# Reading a nanobody interface on a RES family NAD+ phosphorylase

The starting design is a 123-residue nanobody that sits against a helix and nearby loops of its target, a RES family NAD+ phosphorylase from Microbacteriaceae (possibly one domain of it).

Target sequence: MPGQDLSGFPTEVLHEGRNVHRSHHPDFDPCFFNGTPDSRFNLTDGRGTCYVADDIVTAVREKLREHVLGQGIVPAGFANSFVVSTIRIDRSFTCADVGSPDSLPHKVTRMLATMDDYEVPQRWAATFDAAGFEGIRYGSSYTNGPDTAWALFGDEGERRFGEEIESLPGAAACSGAGIEVYGLPHSDELETI

Starting nanobody: QVQLVESGGGLVQAGGSLRLSCAASGSILSINSMGWYRQAPGKERELVAAIYANGRIEYADSVKGRFTISRDNAKNTVYLQMNSLKPEDTAVYYCNFKQIDIGGTGIRITDYWGKGTPVTVSS

This is the structural model for those sequences.
Amino acid sequence: MPGQDLSGFPTEVLHEGRNVHRSHHPDFDPCFFNGTPDSRFNLTDGRGTCYVADDIVTAVREKLREHVLGQGIVPAGFANSFVVSTIRIDRSFTCADVGSPDSLPHKVTRMLATMDDYEVPQRWAATFDAAGFEGIRYGSSYTNGPDTAWALFGDEGERRFGEEIESLPGAAACSGAGIEVYGLPHSDELETI
Amino acid sequence: QVQLVESGGGLVQAGGSLRLSCAASGSILSINSMGWYRQAPGKERELVAAIYANGRIEYADSVKGRFTISRDNAKNTVYLQMNSLKPEDTAVYYCNFKQIDIGGTGIRITDYWGKGTPVTVSS
Repeated sequence: MPGQDLSGFPTEVLHEGRNVHRSHHPDFDPCFFNGTPDSRFNLTDGRGTCYVADDIVTAVREKLREHVLGQGIVPAGFANSFVVSTIRIDRSFTCADVGSPDSLPHKVTRMLATMDDYEVPQRWAATFDAAGFEGIRYGSSYTNGPDTAWALFGDEGERRFGEEIESLPGAAACSGAGIEVYGLPHSDELETI
Repeated sequence: QVQLVESGGGLVQAGGSLRLSCAASGSILSINSMGWYRQAPGKERELVAAIYANGRIEYADSVKGRFTISRDNAKNTVYLQMNSLKPEDTAVYYCNFKQIDIGGTGIRITDYWGKGTPVTVSS
């Protein structure tokens, strides 16, 4: 029966000391927990959600999928609107693993990460938060492989959970992920200044 | 429709111990969390300890190693064993019961709070 005993729900720990990656606006701290209902697993009512990924490619593709539909090309204006930060987390997060096949007895499937409507995923996020999970581990729907993303829970606003050790411009991160950035000058022209 | 009955507070000398109890009764759903919060005069209510529905236990940093939370699931009763009490632990302690209803129209989360039990630690 769905949600009857969440103590048996599949769990994955995002361990202290791991590096995670997040695409975000350069004017904001990467450790920001958004409490508005504009994303799939966002909490509300004084709580918020911060999305991170296990690798930079996943962080880029998650960002692009929501805003740029795919020919493997992104406009330079969009690519320059964000950075990808690497954060070494300073505490562990015990997460509900909704990508696990073991979630099926709880009537939770990978569809939470892919379905069109956000209402159901957001209600499940609130349930996991209330049940003591510190986030959701899910498979990214924007890559062809077993890529891992994490929706981390916290109080709304800037709540640091690690040290930023690197920040890449969005265009560089896109190029590194194999995504062409349209409108950039040739690289030899950039080398003069 | 959940009732919470708290007990075990009172006056104690610094270094002493108290054991708080909170029993939940009524329409108890299987997915629930229980915990203790406290509020000192002039301060915000703060978490002391909780046992979450997924089994995770959390303690405030200020009480780790001194307080132990435990739960009897058959009785829907949560306990807080408070050892090595300090004057800074003086507060009204509130039992919290949170339950999650996964129903046909969606997911509803309901919080219940006890009346509070005063704890005073004299120096």

Residues are numbered sequentially along each chain, not by an antibody scheme. The nanobody's CDR3 lies along the target helix spanning R123 to A131, CDR2 meets the helix end and the loop from G132 to E134, and CDR1 reaches the N-terminal loop around Q4 and L6.

All structures and binding outcomes here are computational estimates, and none has been measured. Each step alters the running best, initially the starting design, and is compared with it.

## The CDR3 tip and the CDR2 edge

Step 1. The binder's G104, in CDR3, has no stable contact with the target. In which direction does G to D at position 104 push binding?

Prediction: Nowhere; it stays about level. D104 forms a salt bridge with target K107, but an exposed charge pair may gain little over contact with water. The change is not kept.

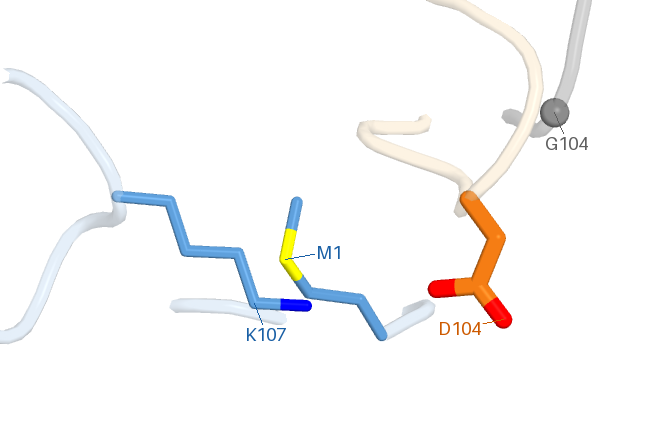
G to D at position 104 near target M1 and K107, with the old side chain gray, the new one orange and target residues blue. The close-ups each come from a single predicted structure, whose polar contacts are dashed; the description keeps to bonds found in a majority of the models.

Step 2. In CDR2, A53 rests on target A131, with a hydrogen bond between their backbones. R56 hydrogen-bonds to the backbone of target G132 and lies against E134 in a salt bridge. Is there any binding penalty from A to M at position 53 together with R to K at position 56?

Prediction: Yes, a large one, with no reliable placement on the target. Methionine may crowd the helix end, or lysine may fail to reproduce arginine's hydrogen bonds. The causes cannot be separated, and both changes are dropped.

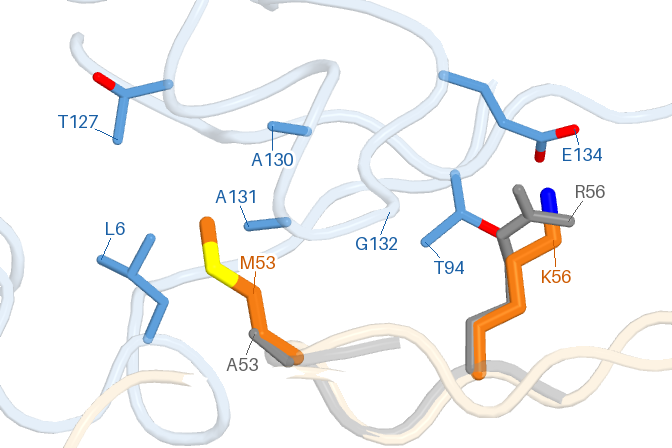
A to M at position 53 and R to K at position 56, overlaid on the earlier pose near target A131, G132 and E134.

Step 3. Binder R56 still links target G132 and E134. In short, what is the expected effect of R to E at position 56?

Prediction: Expected to diminish binding greatly, leaving no trustworthy pose. Glutamate cannot donate the hydrogen bond to G132 and would probably repel E134. Arginine stays.

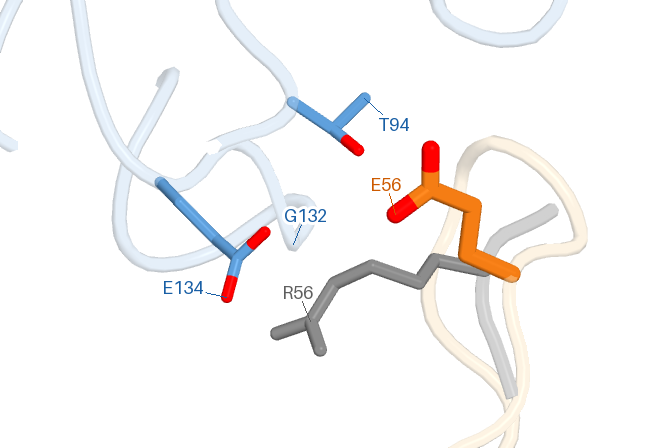
R to E at position 56, overlaid on the earlier pose near target G132 and E134.

Step 4. The binder's N54, in CDR2, fits against target A131, G132 and F133, hydrogen-bonding to the backbones of A131 and G132. Its I107, in CDR3, lies on target R123, W124 and T127. Which way do N to L at position 54 and I to E at position 107 push binding?

Prediction: Sharply downward, and the docking becomes uncertain. Leucine has no side-chain hydrogen bond to offer, while glutamate would put a charge against W124. Either could be responsible, and neither is kept.

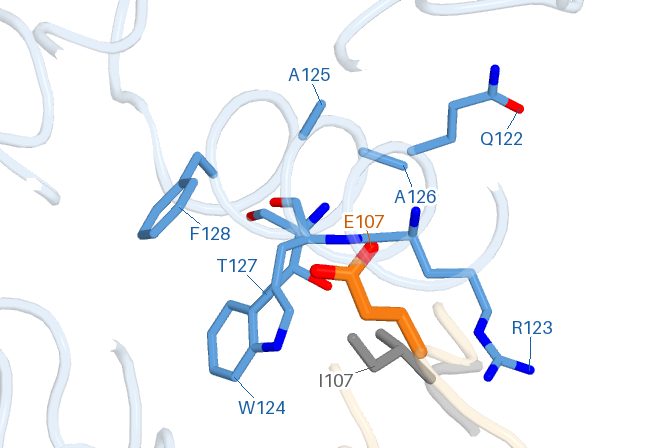
I to E at position 107, overlaid on the earlier pose near target R123, W124 and T127.

## CDR1 and the N-terminal loop

Step 5. Binder I31, in CDR1, contacts target G3, Q4 and L6, while T105, in CDR3, only grazes target R123. Any binding penalty from I to D at position 31 with T to S at position 105?

Prediction: None; it's a large bonus. D31 sits against target D5 and L6 and hydrogen-bonds to the L6 backbone, despite sharing D5's negative charge. S105 makes no lasting contact. Binder I102 gains target L6, while I100 loses T127. The N-terminal loop may fit better, but neither change can take the credit alone. Both enter the running best.

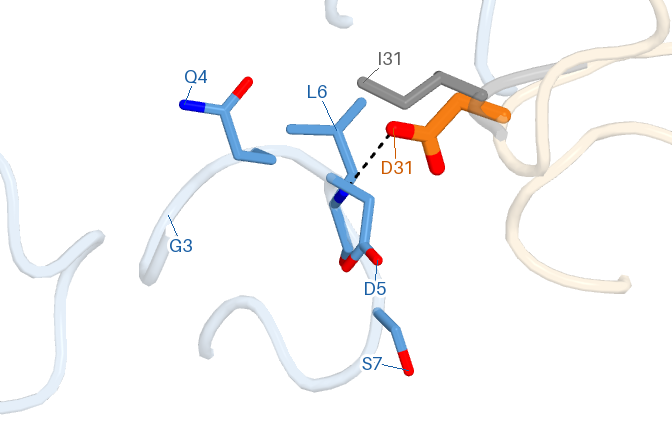
I to D at position 31 beside target residues G3 to S7.

Step 6. The binder's M34, in CDR1, has no regular contact with the target. Briefly, what should M to R at position 34 do to binding?

Prediction: Expected to enhance it. R34 makes no stable contact either, though binder I100 now reaches target L6. The contacts do not really explain the gain, which may be an indirect effect on loop shape. R34 joins the running best.

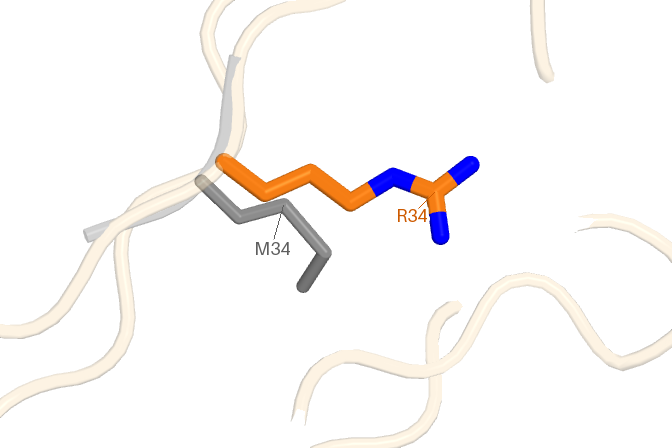
M to R at position 34, with no target residue near enough to be drawn.

## The helix face and its end

Step 7. Binder I109, in CDR3, covers target A126 and A130. In which direction does I to Y at position 109 push binding?

Prediction: Neither way to any real extent. Y109 covers the same alanines, and binder I100 trades target A130 for T127. A ring apparently serves this nonpolar patch as well as isoleucine, which stays.

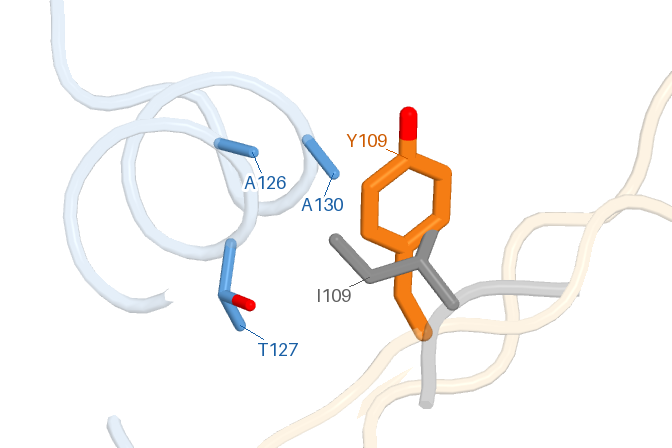
I to Y at position 109 against target A126, T127 and A130.

Step 8. The binder's I107 rests on target R123, W124 and T127. Does I to P at position 107 carry a binding penalty?

Prediction: No, it brings a bonus. P107 keeps those contacts, and its backbone accepts a hydrogen bond from R123. Binder I102 gains target D5, while I100 loses L6. Proline's ring may hold CDR3 in a suitable shape while still covering W124. P107 is carried forward into the running best.

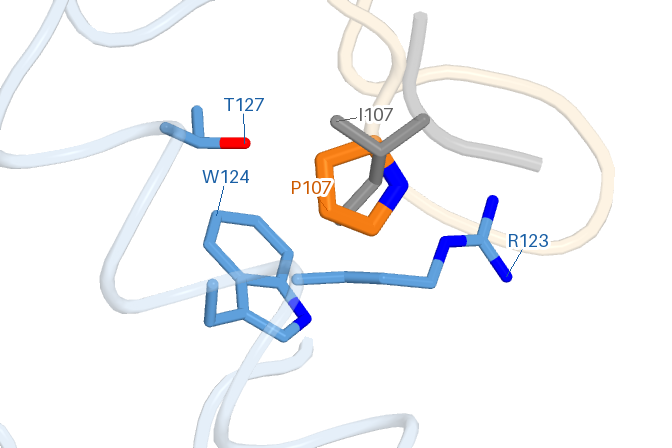
I to P at position 107 against target R123, W124 and T127.

Step 9. Binder S33, in CDR1, hydrogen-bonds to the backbone of target A130, and D101, in CDR3, has no steady partner on the target. What is the expected effect of S to T at position 33 plus D to I at position 101?

Prediction: Essentially none. T33 keeps the hydrogen bond, presumably through its own hydroxyl, and I101 finds no partner either. Nearby contacts reshuffle, with binder I100 regaining target L6 and K98 losing A130, for example. Neither change is kept.

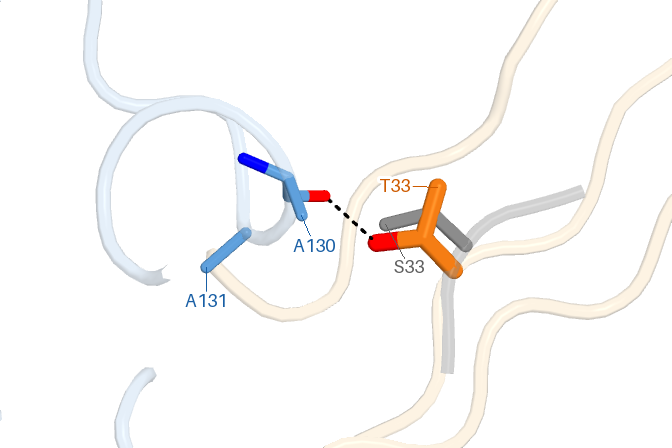
S to T at position 33 beside target A130 and A131.

Step 10. The binder's P107 touches target R123, W124 and T127 and hydrogen-bonds to R123. Where does P to V at position 107 send binding?

Prediction: Downward. V107 keeps W124 and T127 but loses R123, and binder S30 and I102 lose target D5. Valine and isoleucine both trail proline, suggesting that backbone shape matters here beyond nonpolar bulk. Proline stays.

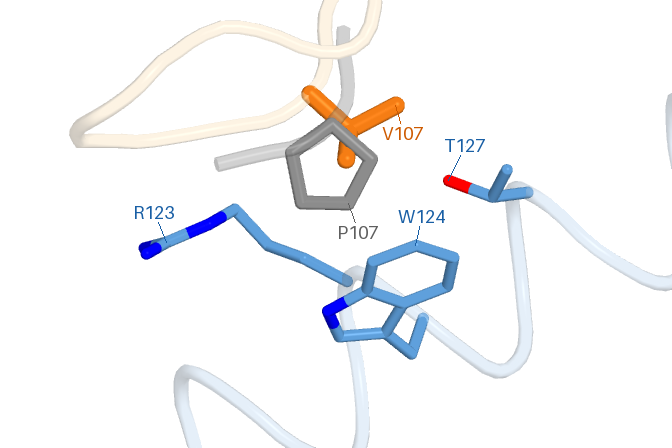
P to V at position 107 near target R123, W124 and T127.

Step 11. Binder Y52, in CDR2, lies over target A131 and G132. Any binding penalty from Y to W at position 52?

Prediction: None, and no bonus either. W52 also reaches target A130, but tyrosine may already cover the useful surface. The running best is unchanged.

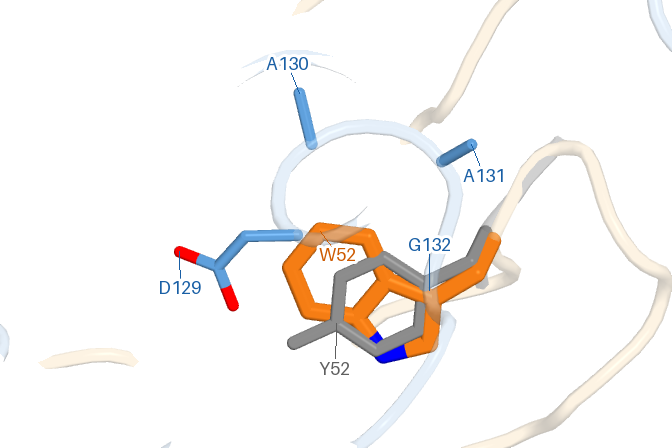
Y to W at position 52 over target residues D129 to G132.

Step 12. In the running best, I109 contacts target A126, T127 and A130. How is I to N at position 109 expected to affect binding?

Prediction: Expected to diminish it greatly. N109 only skims those residues and the pose shifts, parting binder S30 from target D5, D31 from L6 and N54 from F133. Since tyrosine is tolerated, this patch probably needs substantial nonpolar cover, which a short amide cannot give. The change is discarded.

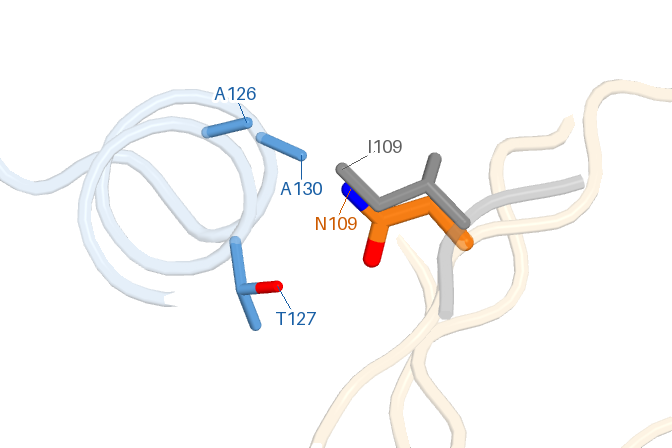
I to N at position 109 near target A126, T127 and A130.

## Around the rim of the interface

Step 13. The binder's G103, at the CDR3 tip, makes no persistent target contact. In which direction does G to S at position 103 push binding?

Prediction: Nowhere; it stays put. The S103 backbone hydrogen-bonds to target K107, but as in step 1, reaching this lysine seems to add little. Glycine is retained.

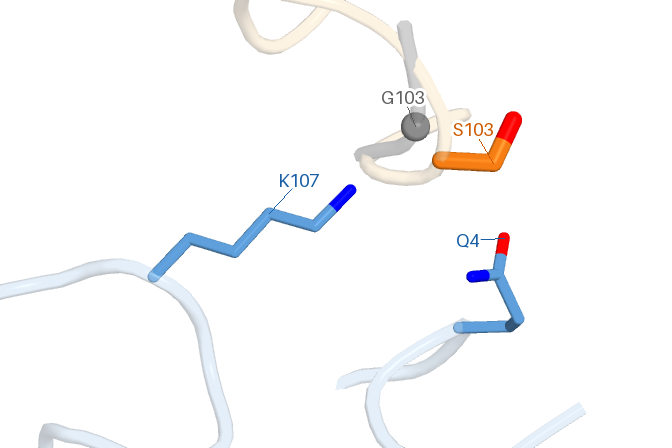
G to S at position 103 near target Q4 and K107.

Step 14. Binder R56 hydrogen-bonds to target G132 and pairs with E134. Is there a binding penalty for R to Y at position 56?

Prediction: Yes, a heavy one, and no dependable pose emerges. Tyrosine is neutral, so losing arginine's interactions appears costly even without the repulsion suspected in step 3. R56 stays.

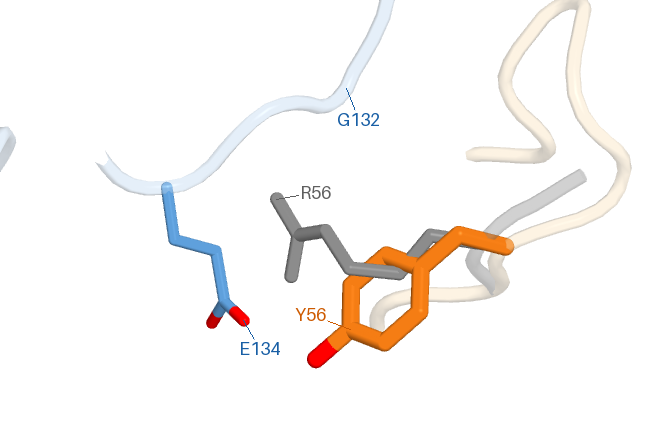
R to Y at position 56, overlaid on the earlier pose near target G132 and E134.

Step 15. The binder's G106, in CDR3, just brushes target R123. What effect on binding is expected from G to Y at position 106?

Prediction: No appreciable effect. Y106 settles against target V120 and R123, while binder P107 loses its hydrogen bond to R123. These may offset each other, or both may matter little. The change is not kept.

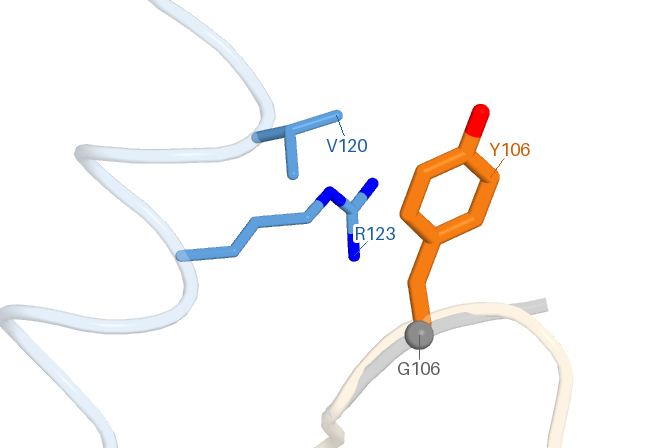
G to Y at position 106 beside target V120 and R123.

Step 16. Binder D31 sits against target D5 and L6 and hydrogen-bonds to the L6 backbone. Which way does D to G at position 31 push binding?

Prediction: It stays about level. G31 hardly reaches D5, and P107 loses its bond to target R123. However, binder I100 gains target L6, while I102 gains H106 and a backbone hydrogen bond with Q4. Aspartate thus seems dispensable, and the gain in step 5 may owe more to removing isoleucine or to S105. The running best keeps D31.

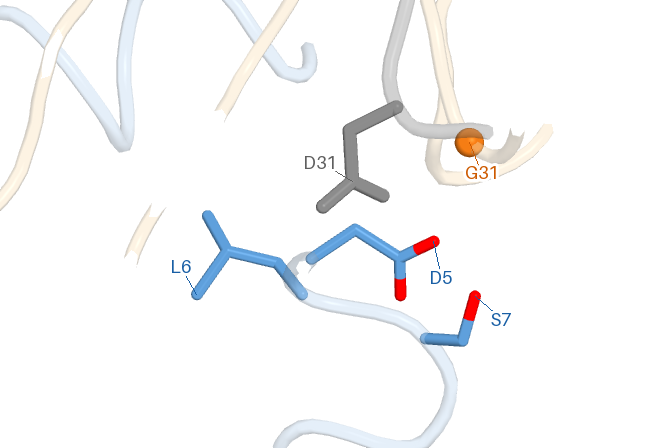
D to G at position 31 near target D5, L6 and S7.

Step 17. Binder G106 has only glancing contact with target R123. Any binding penalty from G to I at position 106?

Prediction: None, nor any bonus. Like tyrosine, I106 contacts target V120 and R123, this time without costing P107 its hydrogen bond. Extra packing at this edge therefore appears to add little. Glycine stays.

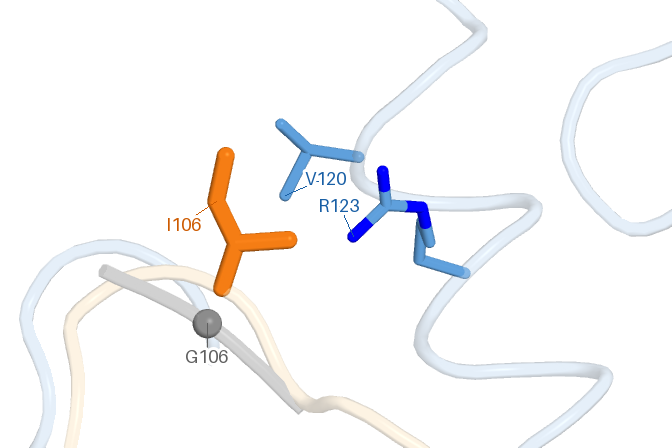
G to I at position 106 beside target V120 and R123.

Step 18. The binder's Y52 covers target A131 and G132. In short, what is the expected effect of Y to F at position 52?

Prediction: Expected to have almost none. F52 makes the same contacts, so the hydroxyl seems unnecessary. Tyrosine is retained.

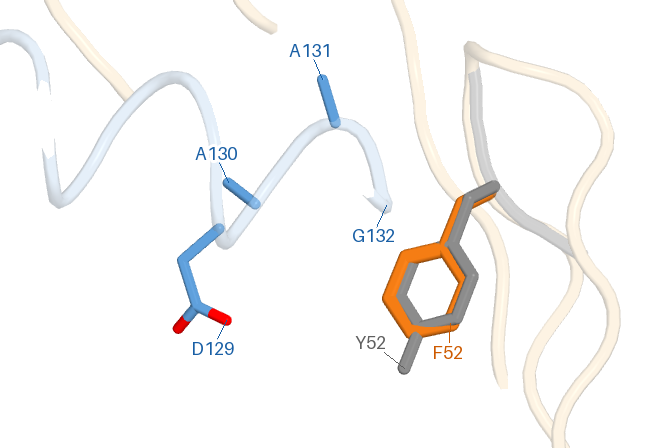
Y to F at position 52 over target residues D129 to G132.

## What this target wants from a binder

The best design overall comes from step 8 and is predicted to bind far better than the start, with a confidently modelled interface. It carries I to D at position 31, M to R at position 34, T to S at position 105 and I to P at position 107.

Final nanobody: QVQLVESGGGLVQAGGSLRLSCAASGSILSDNSRGWYRQAPGKERELVAAIYANGRIEYADSVKGRFTISRDNAKNTVYLQMNSLKPEDTAVYYCNFKQIDIGGSGPRITDYWGKGTPVTVSS

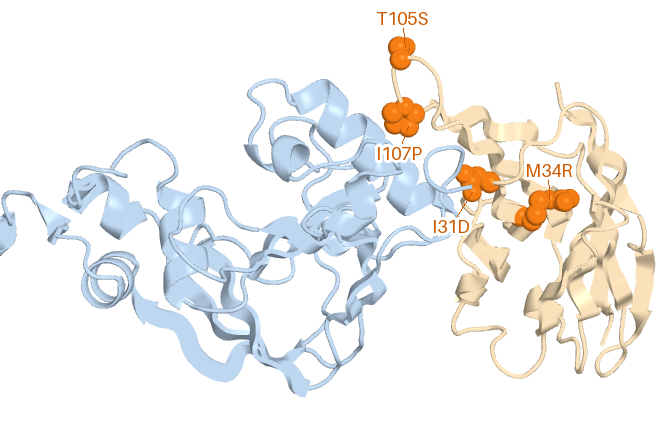
The whole final complex, with the target pale blue, the binder pale orange and side chains that differ from the start as orange spheres.

The predictions favor nonpolar cover along the target helix. Binder position 107 does best with proline against R123, W124 and T127, and position 109 needs a sizeable nonpolar surface, isoleucine or tyrosine, over A126 and A130. Binder I100 and I102 extend this cover, though neither is varied.

At the helix end, the predictions favor arginine at position 56, facing target G132 and E134. Position 52 accepts tyrosine, phenylalanine or tryptophan. Binder A53 and N54 hydrogen-bond to the target backbone and are prudent to keep, although each is changed only alongside another residue.

In CDR1, aspartate or glycine at position 31 is favored in combination with S105, as is R34, for unclear reasons. Added contacts from positions 103, 104 and 106 bring no predicted gain. The changes to avoid are replacing R56, putting a short polar side chain at position 109 and giving up proline at position 107.